The starting design is an antibody Fv set against a HEPN domain-containing protein from Eubacteriales, where it covers a patch of loops and helices.

Target sequence: MNFDQIYYASGQHKEHFLALVNTKKSNESGYYSAYYILTSSKEIWSLAKKHTQLEEIDFDKILGHGLVSSYKSLVLLAQHLFMASDCFDLDRALESWDQPSYSVALQAIKLRWSLSRDSSEDF

Starting Fv: VH: QVQLQESGGGLVNLGGSMTLSCVASGFDFKYYGMSWVRQTPEKTLELVAAIDKKGRKKYYPDTLKGRVTISRDNAKKTLYLQMSSLNFEDTALYYCARLGPYNNIMLYWGQGTTVTVSS VL: DIELTQSPPSLPVSLGDQVSISCRSSQSLLNKKGNNLLHWYLQKPGQSPKLVIYKADDRVSGVPDRFSGSGSGTDFTLKISRVAAEDLGLYFCSQSLQPLITFGSGTKLEIK

Predicted structure:
Amino acid sequence: MNFDQIYYASGQHKEHFLALVNTKKSNESGYYSAYYILTSSKEIWSLAKKHTQLEEIDFDKILGHGLVSSYKSLVLLAQHLFMASDCFDLDRALESWDQPSYSVALQAIKLRWSLSRDSSEDF
Amino acid sequence: QVQLQESGGGLVNLGGSMTLSCVASGFDFKYYGMSWVRQTPEKTLELVAAIDKKGRKKYYPDTLKGRVTISRDNAKKTLYLQMSSLNFEDTALYYCARLGPYNNIMLYWGQGTTVTVSS
Amino acid sequence: DIELTQSPPSLPVSLGDQVSISCRSSQSLLNKKGNNLLHWYLQKPGQSPKLVIYKADDRVSGVPDRFSGSGSGTDFTLKISRVAAEDLGLYFCSQSLQPLITFGSGTKLEIK
Repeated sequence: MNFDQIYYASGQHKEHFLALVNTKKSNESGYYSAYYILTSSKEIWSLAKKHTQLEEIDFDKILGHGLVSSYKSLVLLAQHLFMASDCFDLDRALESWDQPSYSVALQAIKLRWSLSRDSSEDF
Repeated sequence: QVQLQESGGGLVNLGGSMTLSCVASGFDFKYYGMSWVRQTPEKTLELVAAIDKKGRKKYYPDTLKGRVTISRDNAKKTLYLQMSSLNFEDTALYYCARLGPYNNIMLYWGQGTTVTVSS
Repeated sequence: DIELTQSPPSLPVSLGDQVSISCRSSQSLLNKKGNNLLHWYLQKPGQSPKLVIYKADDRVSGVPDRFSGSGSGTDFTLKISRVAAEDLGLYFCSQSLQPLITFGSGTKLEIK
């Protein structure tokens, strides 16, 4: 997948995501979908930045901050796409997302699906 | 912080059976594969069993198949190892280790529980 | 099963030395995403094993930069420059290309 050609919510979103992708060595689909969501807004990234390592993403600490409903639903989607968590509720998410947040969610699902089908991933 | 605590080791007679437990905390247990790795008196590390996050896929070395069973209870955040027909080669320090969500990397290990097989 | 041949079994050193540990696999550990699924663990005396290097050459957060991993396919090396007292212990390579994870036989790094 060409990361220059996908949807980004902002120029900052693209900049932070590409910087993270270019410095990390974890290239599994769940990492890409999580990093894409976590960099998608300043509000999310300012909270997530210090809880993200190349092999570990501490979703519990990120979610422990008081995120507004739409951003919380995006982070829960990131957790679901990364580790198959069962805390994501699509109906609540669709009620809370504006168009940019919805577009971020769709692109993250596409990344997770497309990259996982292009190569075998682990156990 | 991630913690894994093994228990259930001890002295067991040749030919006996035992069950080891590993209690997990500090992470969402149900989203990770888990494994048992033992360290022999010669300090050799050997995978004993592995299990996926849903408990559907289980893996054993051929030399242990038929007498070892791995299982998990996600509600209790507990991993189990059942061993039967114990022999002297089963004397070891048994570790529980968390498998990473990708590539089965063992970033977190417990402290281990010792099994000693005697006659 | 994938066999890992680790050498040497023992490495007597003086503090400050540079050392290398070799791990050779019976088959390629390169997966379809281009990752070498070969990892290095250090077990200090009285402790459980701890991951130091993963995917051949990635350091775990908090591991000093005097540790470096290299290699691809079947031949891998862990290098420690300027060995410190906290680096002493048993080193193991391990592969996770298959669900039946296997380990090298170990290398004891100790003061001569």

Numbering is sequential along each chain. Binder residues carry VH or VL, and all others belong to the target. All structures here are predicted, and each effect comes from comparing modelled interfaces, with nothing measured.

In CDR-H3, VH Y102 lies against target E28, G30, Y31, F82 and E121, while VH R98 pairs with E56. CDR-H1 meets M83, S85 and D86, several VH side chains gather around F123, and VL reaches K25, N27, E28, E55 and E121. Each mutant is compared with the parent, meaning the best design so far.

VH Y102→D with VL L37→M is predicted to diminish binding sharply. The tyrosine supplies broad packing and hydrogen bonds to the backbone of G30 and F82, whereas VL L37 has no stable contact. The mutant cannot be placed reliably, but trading that ring for a small acid near E28 is the likely problem. The parent stays.

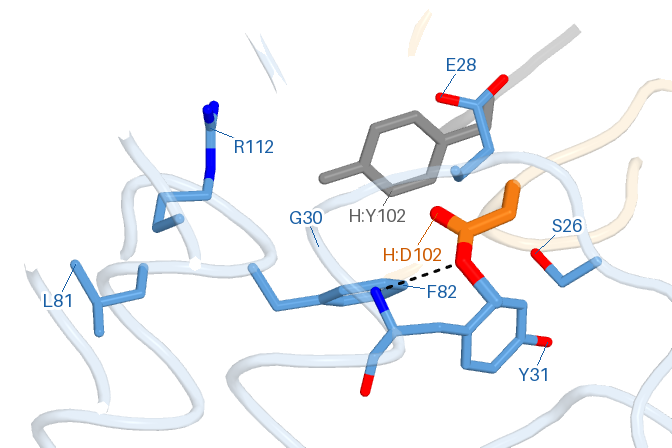
VH Y102→D, with the old side chain gray, the new one orange and target residues, including E28, G30, Y31 and F82, blue. These views use one predicted model apiece and draw its polar contacts as dashes; the description keeps to bonds found in a majority of the models.

VH I51→L with VH L99→V is predicted to be neutral, and neither is kept. VH I51 grazes F123 and VH L99 rests against it, while neither replacement holds a contact. These two contacts appear dispensable.

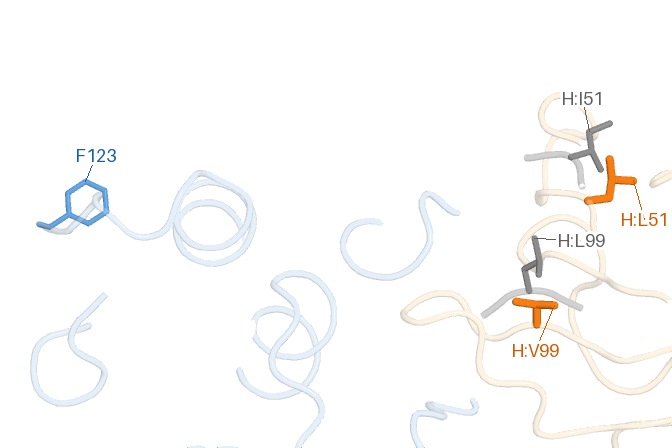
VH I51→L and VH L99→V beside target F123.

With VH G100→L and VL L37→M, the modelled interaction gets stronger, making this the parent. The new leucine only brushes E56, and the methionine has no lasting contact. Elsewhere VL K55 settles against K25, and VH N103 loses its hydrogen bond to E28. These contacts do not readily explain the gain, though the methionine's presence here points further to VH Y102→D as the first mutant's trouble.

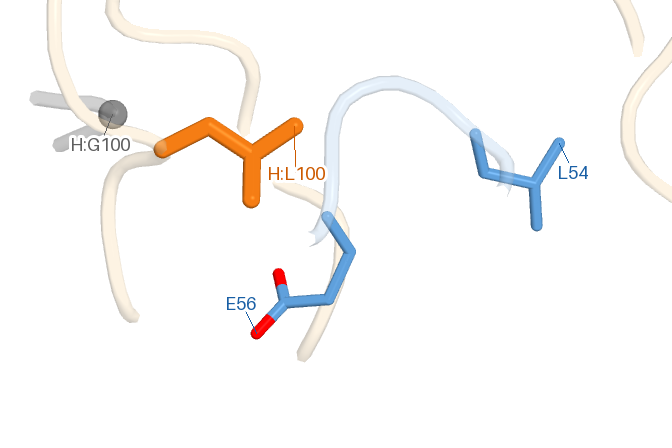
VH G100→L with target L54 and E56.

VH P101→V plus VH N103→S is predicted to stabilize the complex, and both carry forward. Valine meets F82 as proline does, while serine reduces a hydrogen bond with E55 to a glancing touch. VH L107 gains contact with L54 as VL S61 loses it. Replacing proline may let CDR-H3 settle differently, but the two effects cannot be separated.

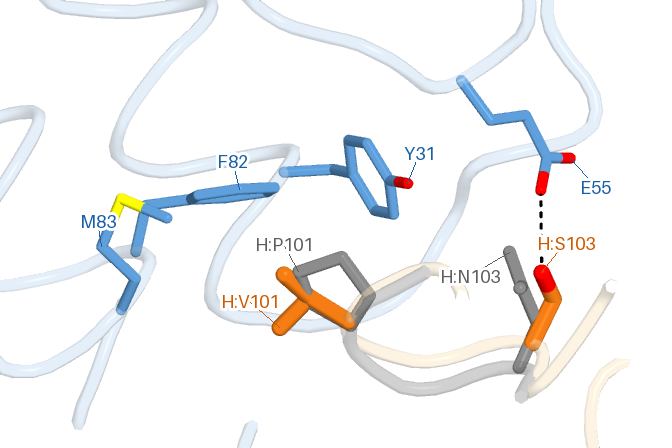
VH P101→V and VH N103→S among target Y31, E55, F82 and M83.

VL N35→E is computed to be strongly unfavorable and is dropped. The asparagine hydrogen-bonds to N27 and the K25 backbone. Glutamate instead lies against S26, close to E28, and VL K33 loses contacts with N27. Swapping a hydrogen-bond donor for an acid beside another acid probably disrupts this polar network.

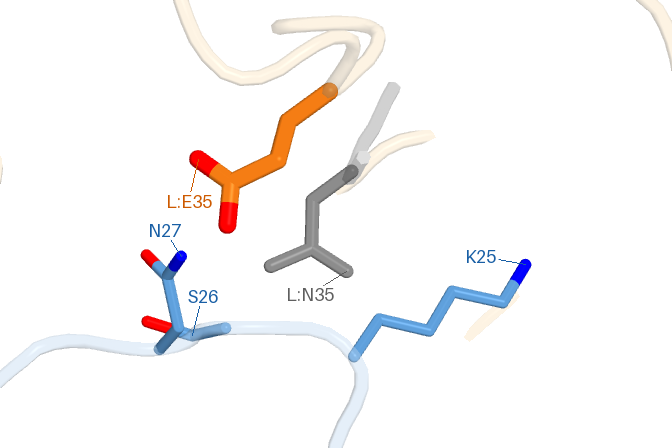
VL N35→E next to target K25, S26 and N27.

VH R98→N together with VL S61→L is predicted to destabilize the complex severely, so the parent stands. The salt bridge from VH R98 to E56 disappears, as does that from VL D58 to K25. The leucine makes fuller contact with Q53 and VH Y108 picks up E56, evidently without compensating. Lost charge pairing is the plausible cause, although neither substitution is tested alone.

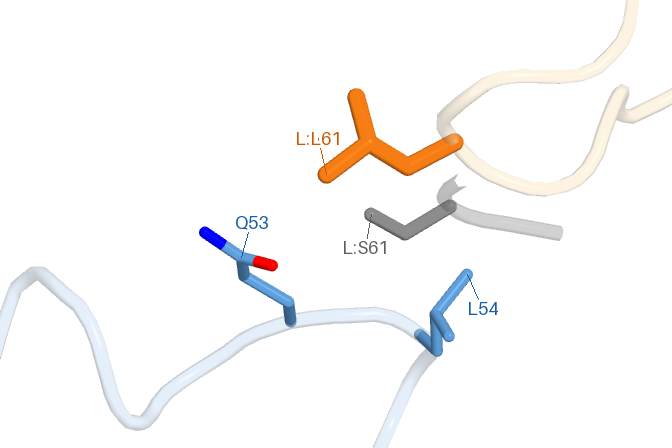
VL S61→L with target Q53 and L54.

For VH L100→R with VH Y102→T, the modelled interaction gets weaker, and both are discarded. Where leucine only skims the target, arginine forms a salt bridge with E28 and hydrogen bonds to S26, target Y31 and the backbone of L54 and E55. Threonine hydrogen-bonds to E28 but gives up the tyrosine's packing and its bond to the F82 backbone. The added polar contacts seemingly cannot replace a well-seated ring, perhaps because polar groups must shed water to make them.

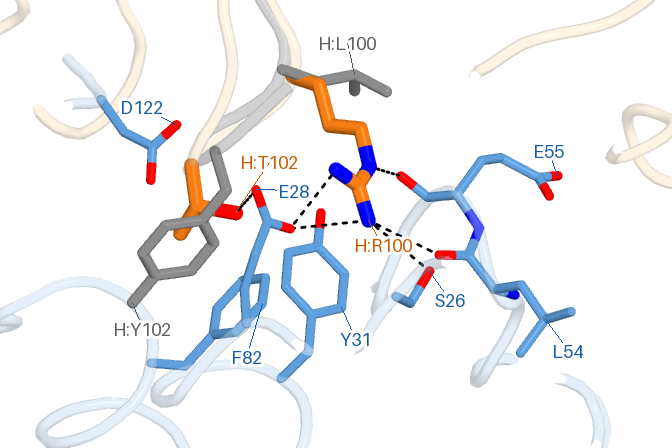
VH L100→R and VH Y102→T amid target S26, E28, Y31, L54, E55 and F82.

VH D28→T is predicted to boost binding greatly and joins the parent. This CDR-H1 aspartate has no steady partner, whereas threonine hydrogen-bonds to D60 through both backbone and side chain. VH L100 also closes onto E56. The likely benefit is twofold: a charge that D60 would repel is gone, and a hydroxyl can donate to its carboxylate.

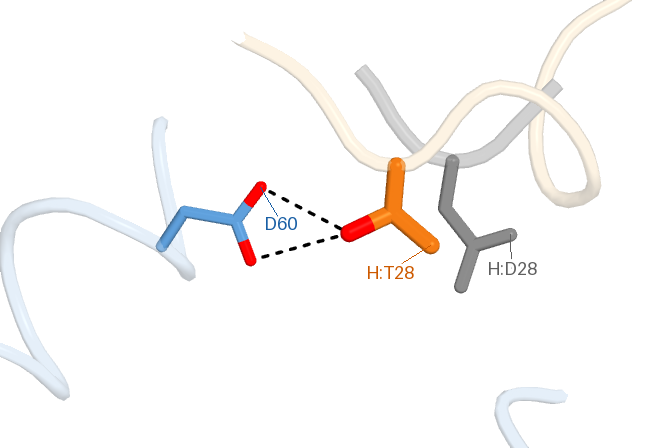
VH D28→T opposite target D60.

VH Y32→R is predicted to be deleterious and is not retained. Arginine keeps the tyrosine's contact with M83 and adds a salt bridge to E56, but packing is lost between VH L100 and E56, and between VL Y54 and L54. Since E56 already pairs with VH R98, a second arginine may disturb more than it adds.

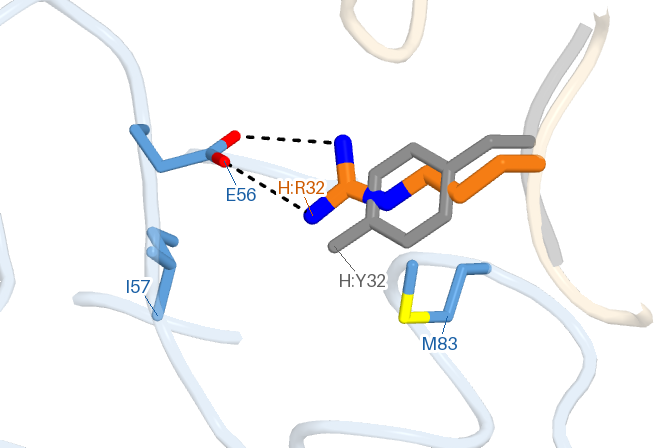
VH Y32→R near target E56, I57 and M83.

Combining VH N104→S and VL Y54→V is predicted to diminish binding, leaving the parent unchanged. Serine lets go of F123, and valine, at a framework position, keeps L54 but no longer reaches E55. The salt bridge from VL D58 to K25 also goes. Both side chains shrink, and either loss of packing could be responsible.

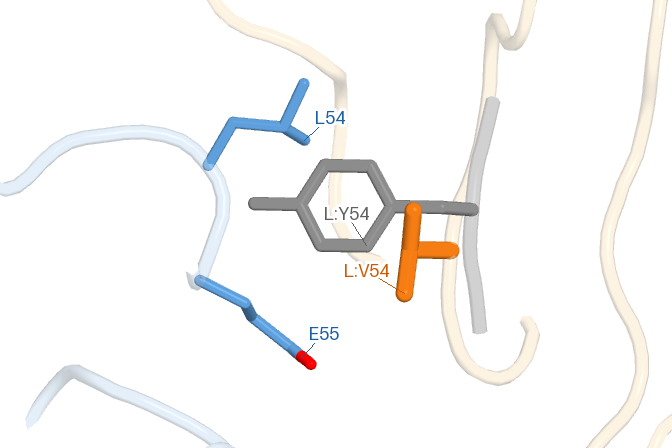
VL Y54→V with target L54 and E55.

VH Y31→D with VH Y102→V makes the modelled interaction far weaker, and neither is kept. Aspartate still touches M83 but loses S85 and the hydrogen bonds to D86, an acid it would be expected to repel. Valine retains target E28 and Y31 but loses G30 and F82. Both missing rings probably matter.

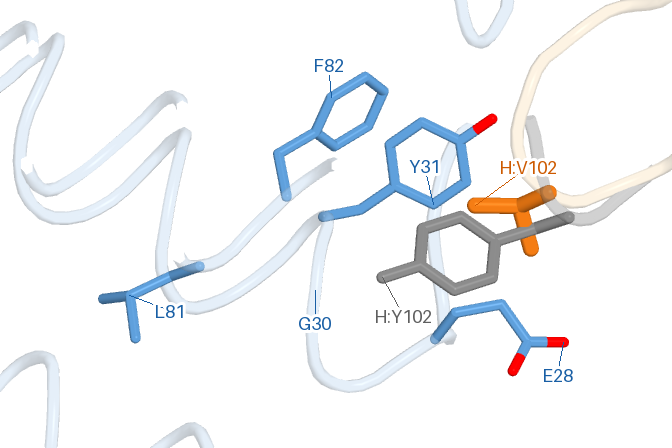
VH Y102→V among target E28, G30, Y31, L81 and F82.

VH T28→D plus VL P99→A is computed to be unfavorable, so threonine and proline stay. Restoring aspartate replaces the hydrogen bonds to D60 with a close approach of like charges, consistent with the earlier single substitution. Alanine also loses the proline's contact with F123, with an effect that is not isolated.

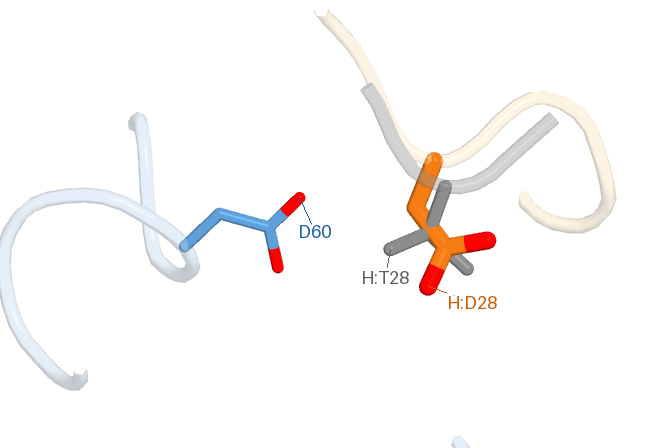
VH T28→D opposite target D60.

VH Y108→K with VL K33→F leaves predicted binding about the same and is not adopted. The first removes a faint contact with E56. The second exchanges a salt bridge to E121 and hydrogen bonds to N27 and S119 for packing against N27, E28 and S119. That packing, with new bonds from VL K32 and VL K55 to the target backbone, may offset the loss.

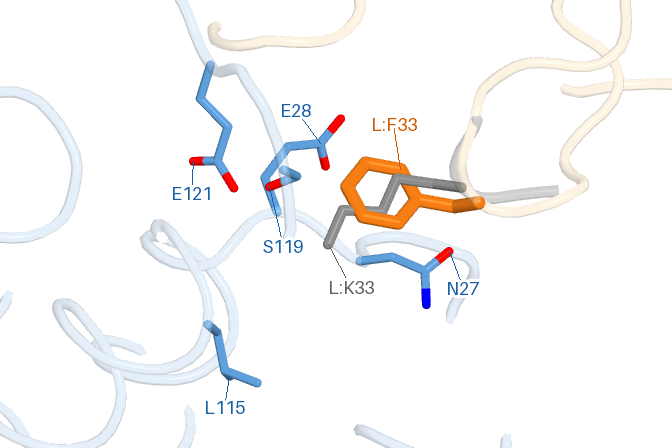
VL K33→F with target N27, E28, L115, S119 and E121.

VH M106→L with VL V60→T is predicted to be neutral, and the parent remains. Neither side chain at VH 106 steadily engages the target, and threonine sits against L54 like the similarly shaped valine.

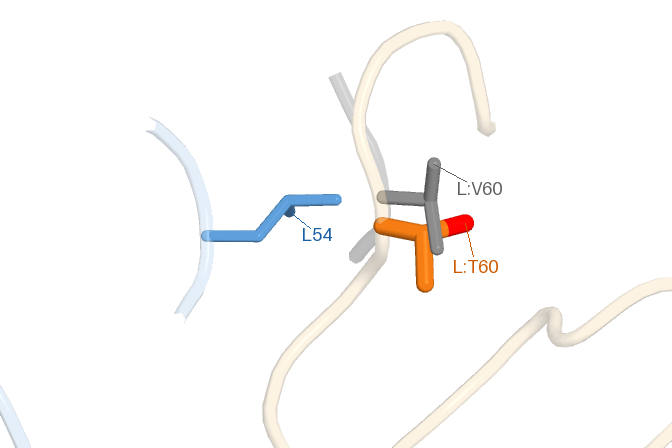
VL V60→T beside target L54.

VL Y54→D is predicted to be highly deleterious and is rejected. The tyrosine lies across L54 and E55. With no dependable placement for the mutant, its contacts are unknown, but aspartate would remove that packing surface and bring negative charge toward E55.

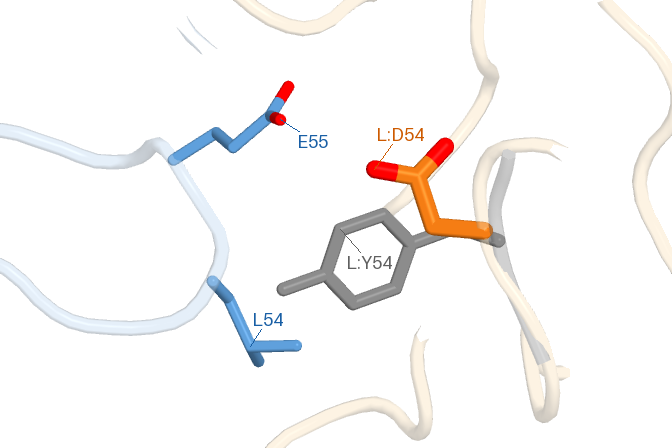
VL Y54→D laid onto the parent's pose, with target L54 and E55.

The best design carries VH D28→T, VH G100→L, VH P101→V, VH N103→S and VL L37→M. Its interface is confidently modelled, and it is predicted to bind much more strongly than the start.

Final Fv: VH: QVQLQESGGGLVNLGGSMTLSCVASGFTFKYYGMSWVRQTPEKTLELVAAIDKKGRKKYYPDTLKGRVTISRDNAKKTLYLQMSSLNFEDTALYYCARLLVYSNIMLYWGQGTTVTVSS VL: DIELTQSPPSLPVSLGDQVSISCRSSQSLLNKKGNNMLHWYLQKPGQSPKLVIYKADDRVSGVPDRFSGSGSGTDFTLKISRVAAEDLGLYFCSQSLQPLITFGSGTKLEIK

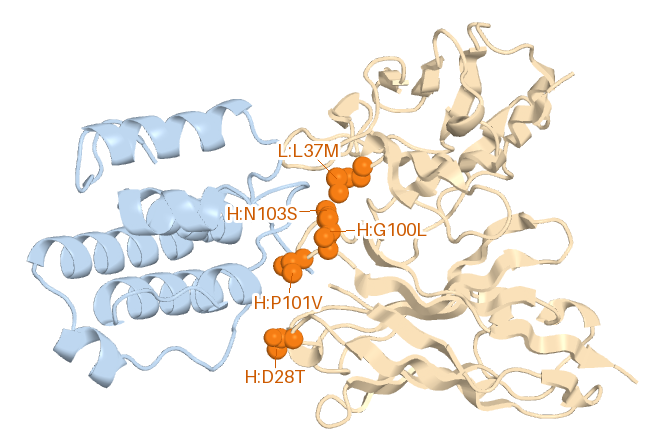
The whole final complex, with the target pale blue, the binder pale orange and side chains that differ from the start as orange spheres.

Against this largely acidic site, the predictions favor aromatic packing surrounded by well-placed polar partners. They favor tyrosine at VH 102 against target Y31 and F82, at VL 54 over L54 and E55, and probably at VH 31 beside D86. The clearest polar preferences are threonine at VH 28 for D60 and asparagine at VL 35 for K25 and N27, with arginine at VH 98 for E56 a likely third. Leucine, valine and serine at VH 100, 101 and 103 are supported only through paired substitutions.

Above all, the predictions argue against acids facing E28, E55, D60 or D86, and against shrinking the contacting tyrosines. Extra positive charge is no automatic remedy, since both mutants that add an arginine gain a salt bridge yet are predicted to bind more weakly.